# Fitting a nanobody to an excisionase-family DNA-binding domain

A tryptophan stands out from one helix of the target, a DNA-binding domain of the excisionase family from Bacillota. Beside it sits a tyrosine, and a neighbouring helix carries several charged side chains. The binder modelled against this surface was a 121-residue nanobody. None of these binders was made or tested, so every structure and outcome is a computed prediction.

Target sequence: MRTTMTAKEAAEYLDISYWLILELVKRKEIPCIDLGNRKLFRKHSLNEWMNRKEQESIESEELEYEIKRIF

Starting nanobody: EVQLVESGGGLVQPGGSLRLSCAASGSISSNSDAAWYRQAPGKGRELVAGIASSGSTDYADSVKGRFTISRDNAKNTLYLQMNSLRPEDTAVYYCAFVEFDPRTKIVYEYWGQGTLVTVSS

Predicted starting complex, target first:
């Protein structure tokens, strides 16, 4: 049922480039299991991450006192 | 195997334009993703723009609206159109491609040698 994904598979799942995935990992802005030569992504963790990003966007629009720019 | 050769770099005035090209020799699958990175002197290499095999594009905030990434799959060539250039865009620009072997789950990254872009009066 649940599987881990490689960085390329996660990029396809999110419809963004592999290279953007790597940038997000470098910035510690996306959940990742880092095994040195391999980076693994759990579908459940990515779904929770996406939900959090959605919530942050709504909160940012309501509160203009702090703006954090990721990309 | 696959070799990447960048071209189109050079010296340009602020506000000017350049078009970078990256030609890939050998066979690159249609599932590859590509990117342009840059590295200014004394700084780390940073992602400038990416393009997924689906055609989805991503840009660093510092270049949005000024740079356009594109590719010609028939020619195995990646492009970066750079408009409204600024001194802070001065860097060595690198192209990159990734291929994925779905059997082994191994990712293969290919990088070019870099082409220098200098934006200066």
């Amino acid at each position: 049922m649940r599987t881990t994904m490689t960085a390329k598979e996660a990029a396809e799942y999110l419809d963004i480039s592999y290279w953007l995935i790597l940038e997000l990992v470098k910035r510690k802005e996306i959940p990742c299991i880092d095994l040195g030569n391999r980076k693994l992504f759990r579908k459940h963790s990515l779904n929770e991450w996406m939900n959090r990003k959605e919530q942050e966007s709504i909160e940012s629009e309501e509160l203009e006192y702090e703006i954090k720019r990721i990309f | 195997e696959v070799q990447l050769v960048e071209s189109g770099g050079g010296l340009v005035q602020p506000g000017g334009s350049l078009r970078l090209s990256c030609a890939a020799s050998g066979s690159i699958s249609s599932n590859s993703d590509a990117a342009w990175y840059r590295q200014a002197p004394g700084k780390g290499r940073e992602l400038v723009a990416g393009i997924a095999s689906s055609g989805s594009t991503d840009y660093a905030d510092s270049v949005k609206g000024r740079f356009t990434i594109s590719r010609d799959n028939a020619k195995n060539t990646l492009y970066l159109q750079m408009n409204s250039l600024r001194p802070e865009d001065t860097a060595v620009y690198y192209c990159a491609f990734v291929e994925f072997d779905p059997r082994t789950k191994i990712v293969y990254e290919y990088w070019g040698q870099g082409t220098l872009v200098t934006v200066s009066s």

Numbering runs sequentially along each chain and follows no antibody scheme. At the start, the target's tryptophan, W19, lay against binder A35 in CDR1, A96, V98 and E109 in CDR3, and Y37, L47 and W111 in the framework. A script chose the edits, applying each to the best design so far.

## Round 1: A52H

Binder A52, in CDR2, rested against target S17. Following A52H, predicted affinity was about the same as for the starting design, and the edit was not kept. The histidine reached target A11, E12, D15, I16 and S17 and hydrogen-bonded to the I16 backbone. However, binder D33 now lay near target E12, and repulsion between these acids may have offset any gain.

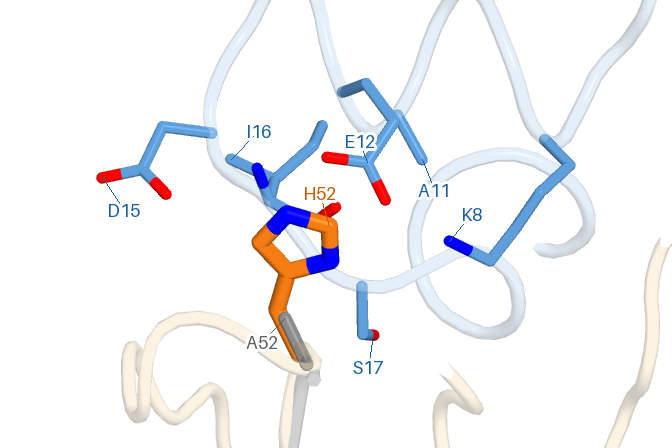
A52H near target E12, D15, I16 and S17, with the old side chain gray, the new one orange and target residues blue. Only one of the repeated predictions is pictured each time, with dashes for its possible hydrogen bonds; the text counts only contacts that most of the models share.

## Round 2: A52I

The same alanine beside target S17 became isoleucine. Carrying A52I, the binder was impaired in predicted binding relative to the starting design. It could not be placed reliably on the target. Since the larger histidine was tolerated, isoleucine's branched, nonpolar side chain may have suited this polar loop poorly.

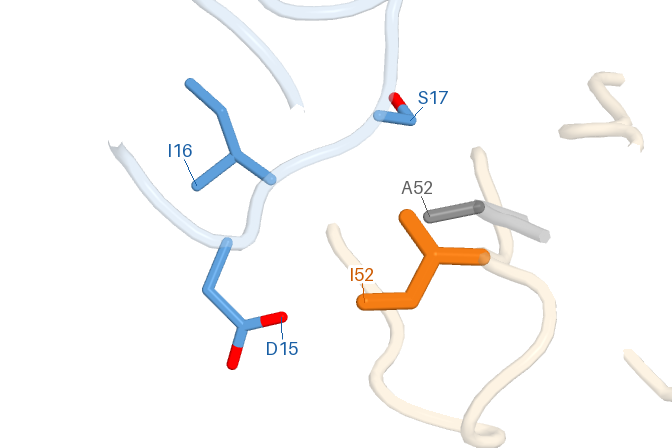
A52I with target D15, I16 and S17.

## Round 3: F97W

Binder F97, in CDR3, only grazed target W19. Judged against the starting design, F97W conferred essentially no change in predicted binding and was set aside. The larger ring also just brushed W19, suggesting that its extra surface went unused, while binder F100 lost contact with target T6.

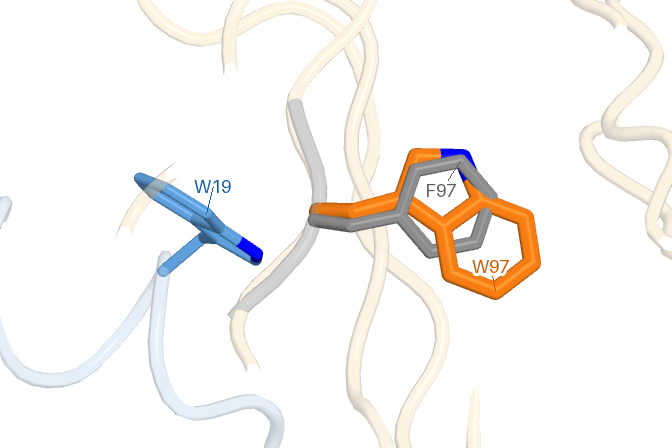
F97W with target W19.

## Round 4: E109W

Binder E109, in CDR3, hydrogen-bonded to target Y18 and lay against both Y18 and W19. Put simply, E109W was predicted to make the binder stick far less tightly than the starting design. No trustworthy bound arrangement emerged. The bulky indole probably crowded the target's rings while giving up the glutamate's hydrogen bond.

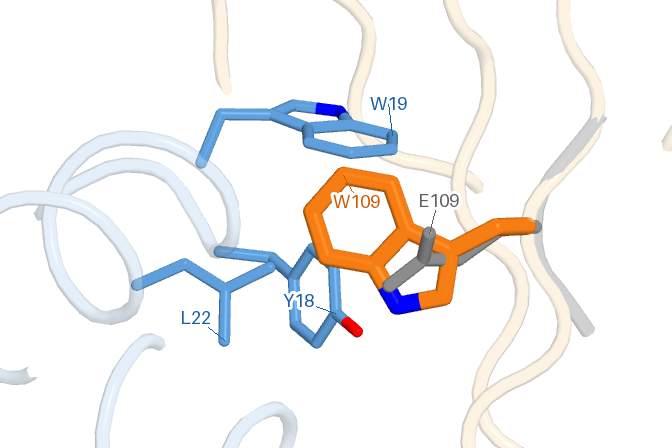
E109W laid onto the earlier design's pose, with target Y18, W19 and L22.

## Round 5: F100Y

Binder F100, in CDR3, covered target T6, K8 and E9. With the starting design as reference, computed affinity was roughly maintained after F100Y, so phenylalanine stayed. The tyrosine hydrogen-bonded to T6 and E9 and leaned on K8 and E9. A hydroxyl often trades bonds with water for bonds with protein, which may explain the even result.

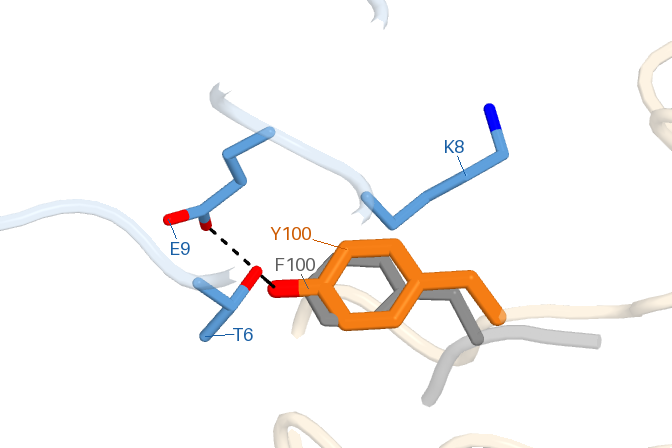
F100Y with target T6, K8 and E9.

## Round 6: V107E

Binder V107, in CDR3, touched target Y18. Carrying V107E, the binder was improved in predicted binding over the start and became the best design so far. The glutamate hydrogen-bonded to target T6 and the backbone of A7 and K8 while resting against K8 and Y18, although binder K105 lost contact with T6.

Target A7 and K8 begin a helix, where backbone NH groups lack their usual partners. A carboxylate can satisfy such groups and complement the partial positive charge at that end of a helix, a likely source of the gain.

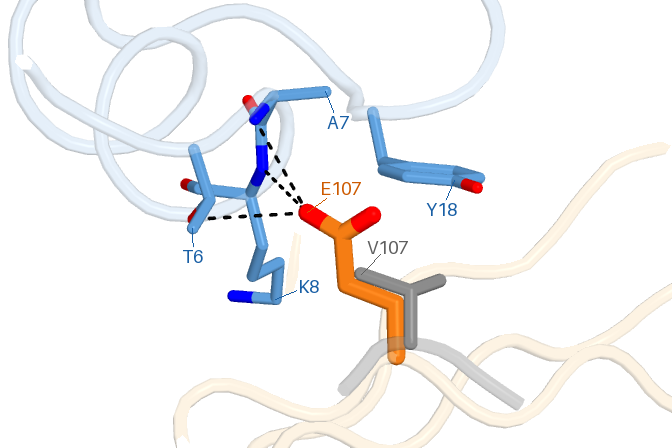
V107E with target T6, A7, K8 and Y18.

## Round 7: K105G

Binder K105, in CDR3, lay against target E9 and formed a salt bridge with it. Judged against the V107E design, K105G conferred greatly diminished predicted binding. Glycine made no lasting contact. Binder F100 left target T6 and E9 for Y18, binder D33 stopped packing against target K8, and binder E107 gained a hydrogen bond to Y18. Losing the salt bridge and loosening the loop could both have contributed.

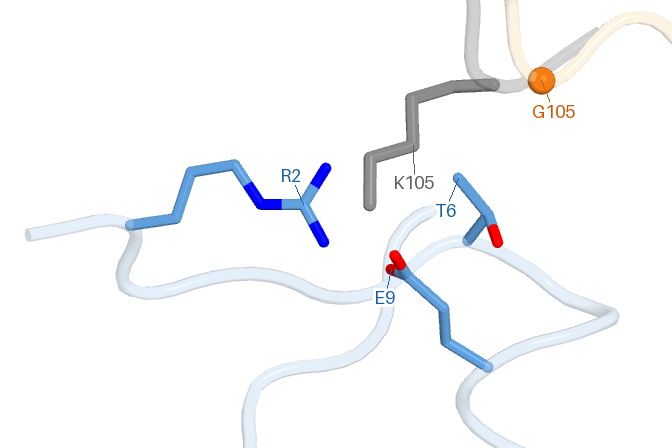
K105G with target R2, T6 and E9.

## Round 8: E107F

Binder E107 hydrogen-bonded to target T6, A7 and K8 at the start of the helix. In short, E107F was predicted to make the binder hold on far less tightly than the best design so far. The modelled complex was too uncertain to read contacts from, but a phenyl ring presumably could not replace the carboxylate's charge or hydrogen bonds.

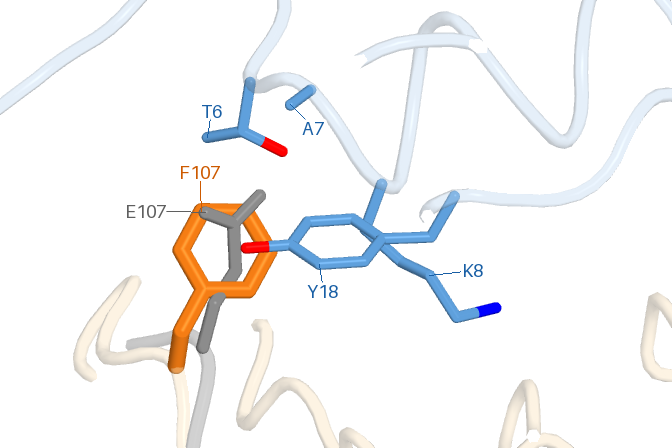
E107F with target T6, A7, K8 and Y18.

## Round 9: V98F

Binder V98, in CDR3, nestled against target Y18 and W19. Predicted affinity decreased following V98F, relative to the best design so far. Phenylalanine kept those neighbours and reached target L22, but the binder shifted. Its D33 gained contacts with target W19 and its Y37 hydrogen-bonded to target E23, while its N31 and D33 lost their hold on target K8. The larger ring seems to have levered the binder away from that lysine.

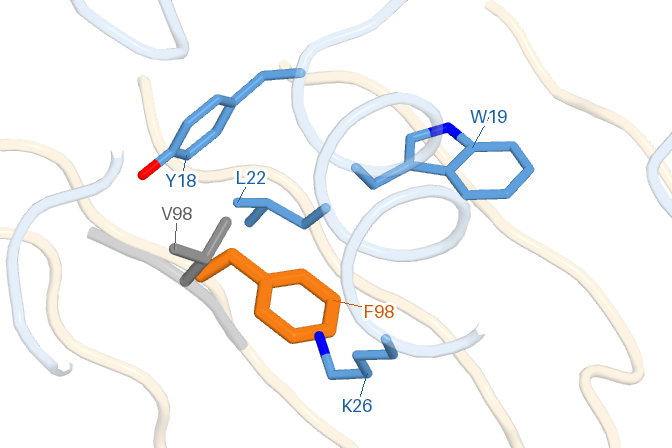
V98F with target Y18, W19, L22 and K26, the old binder laid onto the new pose.

## Round 10: D33G

Binder D33, in CDR1, lay against target K8 and Y18. It formed a salt bridge with K8, hydrogen-bonded to the Y18 backbone, and used its own backbone to bond to target W19. Carrying D33G, the binder was severely impaired in predicted binding compared with the best design so far. No dependable placement was found, plausibly because glycine removed a side chain linking both parts of the site.

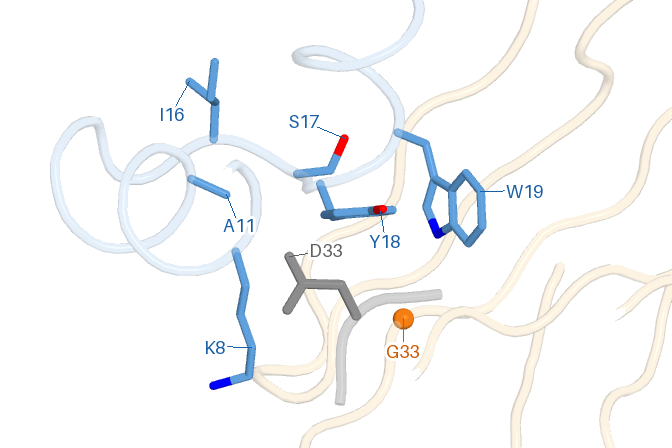
D33G with target K8, S17, Y18 and W19.

## Round 11: D33W

Tryptophan next replaced binder D33, the partner of target K8, Y18 and W19. Judged against the best design so far, D33W conferred much weaker computed binding. The binder's position was again uncertain. Bulk apparently could not stand in for a compact negative charge.

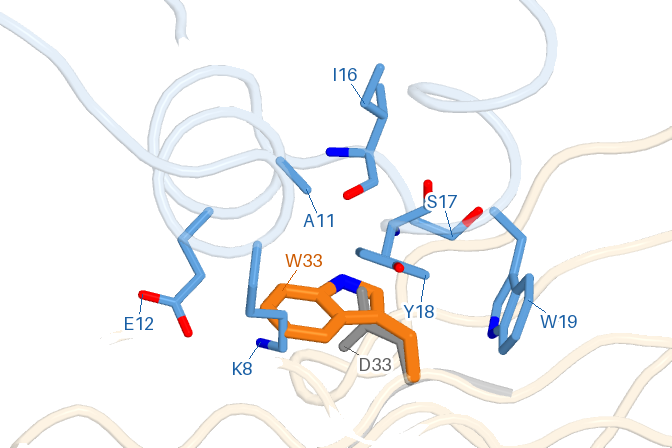
D33W laid onto the earlier design's pose, near target K8, Y18 and W19.

## Round 12: A96P

Binder A96, at the base of CDR3, touched target W19. Put simply, A96P was predicted to make the binder stick much less tightly than the best design so far. Proline still touched W19, but hydrogen bonds from binder D33 to target W19 and from binder D58 to target S17 disappeared, as did the contact of binder E107 with target Y18. Proline is rigid and lacks a backbone NH, so it may have distorted the strand supporting the loop.

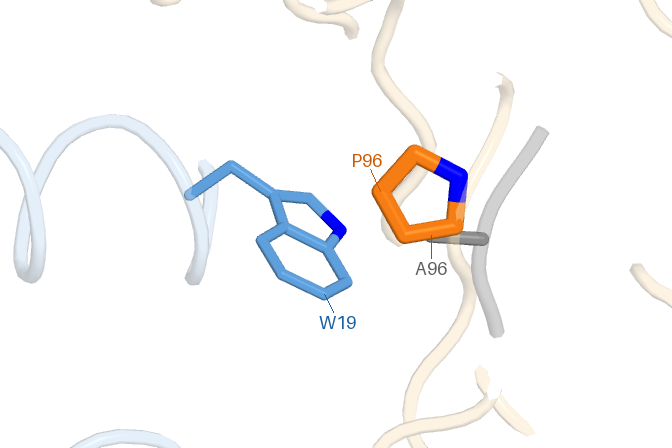
A96P with target W19.

## Round 13: P102R

Binder P102, in CDR3, had no consistent contact with the target. Following P102R, predicted affinity increased over the V107E design, and the binder with both edits became the best design so far. The arginine formed a salt bridge with target E12, though it also approached the positive target K8. Its long side chain recruited an unused acid, and that attraction apparently outweighed the repulsion.

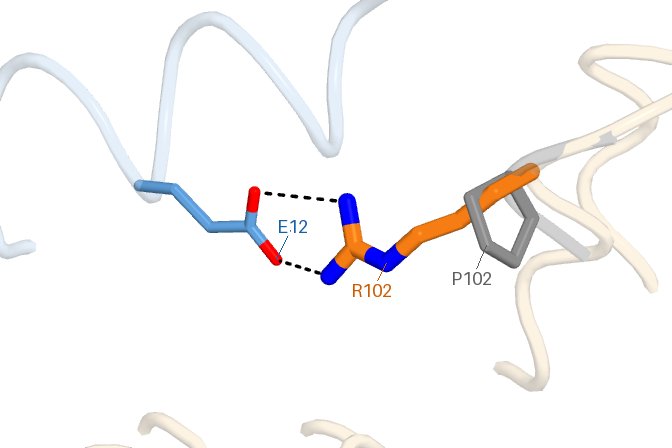
P102R with target E12.

## Round 14: F100Y

With R102 now present, binder F100 still covered target T6, K8 and E9. Carrying F100Y, the binder was essentially unchanged in predicted binding from the best design so far, and the edit was dropped. Tyrosine again added hydrogen bonds to T6 and E9, but packing was lost between binder S56 and target D15 and between binder K105 and E9. The gains and losses may have balanced.

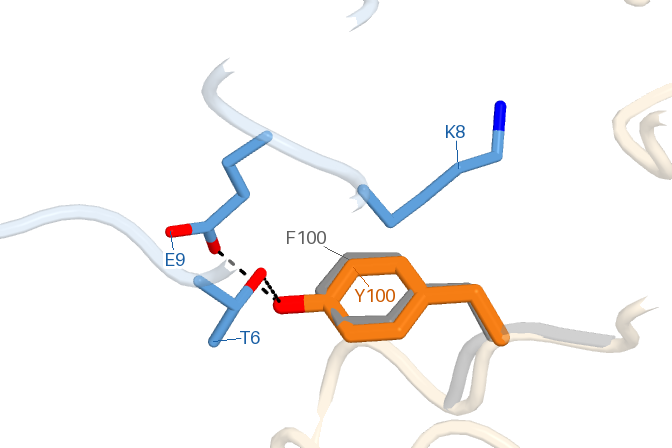
F100Y beside target T6, K8 and E9.

## Round 15: E107Y

Binder E107 hydrogen-bonded to target T6 and the backbone of A7 and K8, and touched K8 and Y18. Judged against the best design so far, E107Y conferred sharply diminished predicted binding. Tyrosine kept all of these contacts, so they do not explain the loss. The missing negative charge near K8 and the helix end is one possible cause.

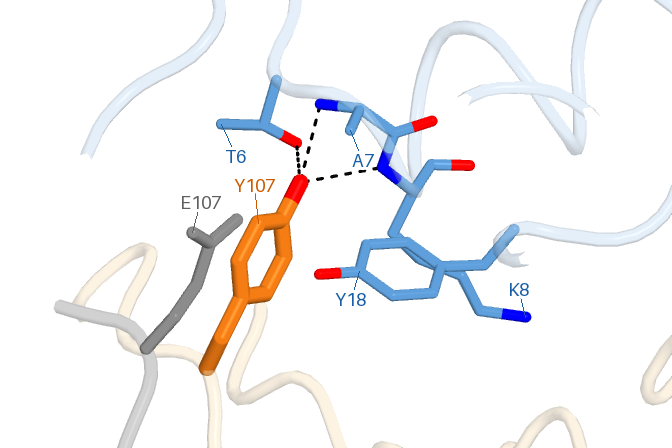
E107Y with target T6, A7, K8 and Y18.

## Round 16: E107M

Methionine then replaced the glutamate bonded to target T6, A7 and K8. In plain terms, E107M was expected to make the binder stick less tightly than the best design so far. Methionine still lay against target K8 and Y18 but made no hydrogen bonds. Its flexible, unbranched shape resembles glutamate's, perhaps explaining why it cost less than the aromatic rings.

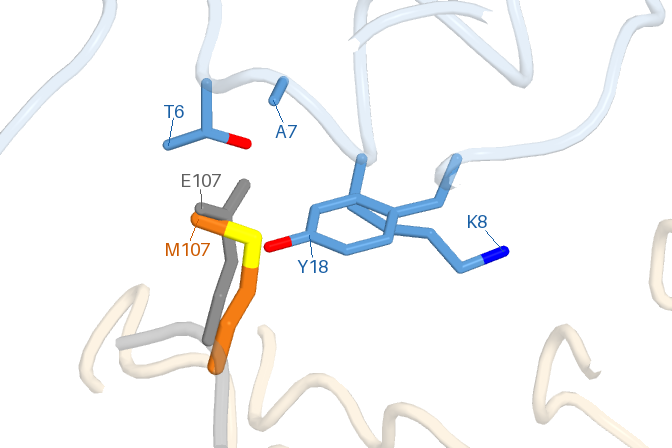
E107M with target T6, A7, K8 and Y18.

## Round 17: E107V

Binder E107, in contact with target T6, A7, K8 and Y18, reverted to the original valine. With the best design so far as reference, predicted affinity fell steeply following E107V. Valine touched only Y18. Binder N31 also lost its backbone hydrogen bond to K8, and binder F100 its contact with T6. The reversal suggests that R102 could not compensate for the glutamate's hold on the helix.

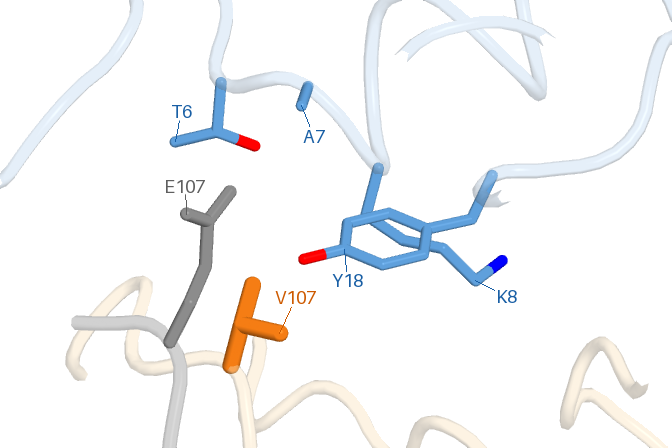
E107V with target T6, A7, K8 and Y18.

## Round 18: D33Y

Binder D33, salt-bridged to target K8 and bonded to Y18 and W19, became tyrosine. Carrying D33Y, the binder was greatly impaired in predicted binding relative to the best design so far. No convincing complex emerged. As with glycine and tryptophan, loss of the short acidic side chain was the likely reason.

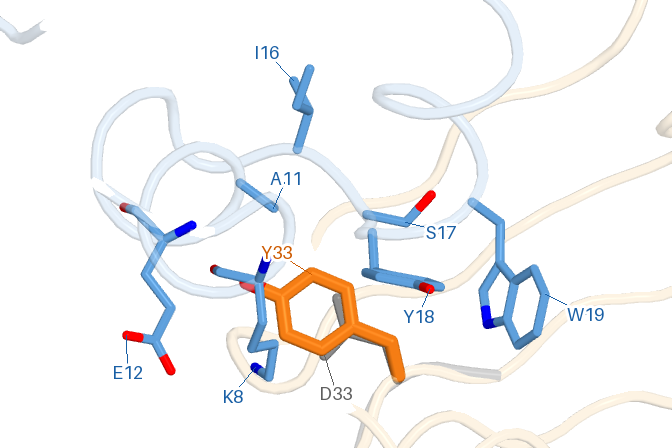
D33Y laid onto the earlier design's pose, near target K8, Y18 and W19.

## The final design

The best design overall was V107E/P102R. It was predicted to bind far better than the start, with moderate confidence in its modelled interface.

Final nanobody: EVQLVESGGGLVQPGGSLRLSCAASGSISSNSDAAWYRQAPGKGRELVAGIASSGSTDYADSVKGRFTISRDNAKNTLYLQMNSLRPEDTAVYYCAFVEFDRRTKIEYEYWGQGTLVTVSS

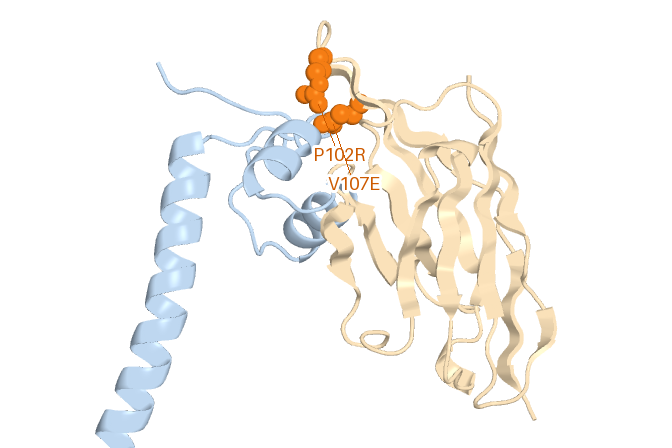
The whole final complex, with the target pale blue, the binder pale orange and the V107E/P102R side chains as orange spheres.

## What this target wants from a binder

The predictions favor a snug fit around target Y18 and W19. Binder A96, V98 and E109 served better there than the proline or larger rings tried in their place. Binder A35, Y37, L47 and W111 completed the cradle, while S54, S56 and D58 bonded to the target's D15–S17 loop, though none of these was varied.

Around that core, the predictions favor well-placed charges on the binder: aspartate at 33 for target K8 and the Y18 backbone, glutamate at 107 for the helix start at target T6–K8, lysine at 105 for target E9, and arginine at 102 for target E12.

They argue against neutral replacements at binder positions 33 and 107, glycine at 105, proline at 96, isoleucine at 52, and aromatic bulk at 98 or 109. Histidine at 52, tryptophan at 97 and tyrosine at 100 were tolerated without benefit, so extra surface or hydrogen bonds alone did not ensure tighter predicted binding.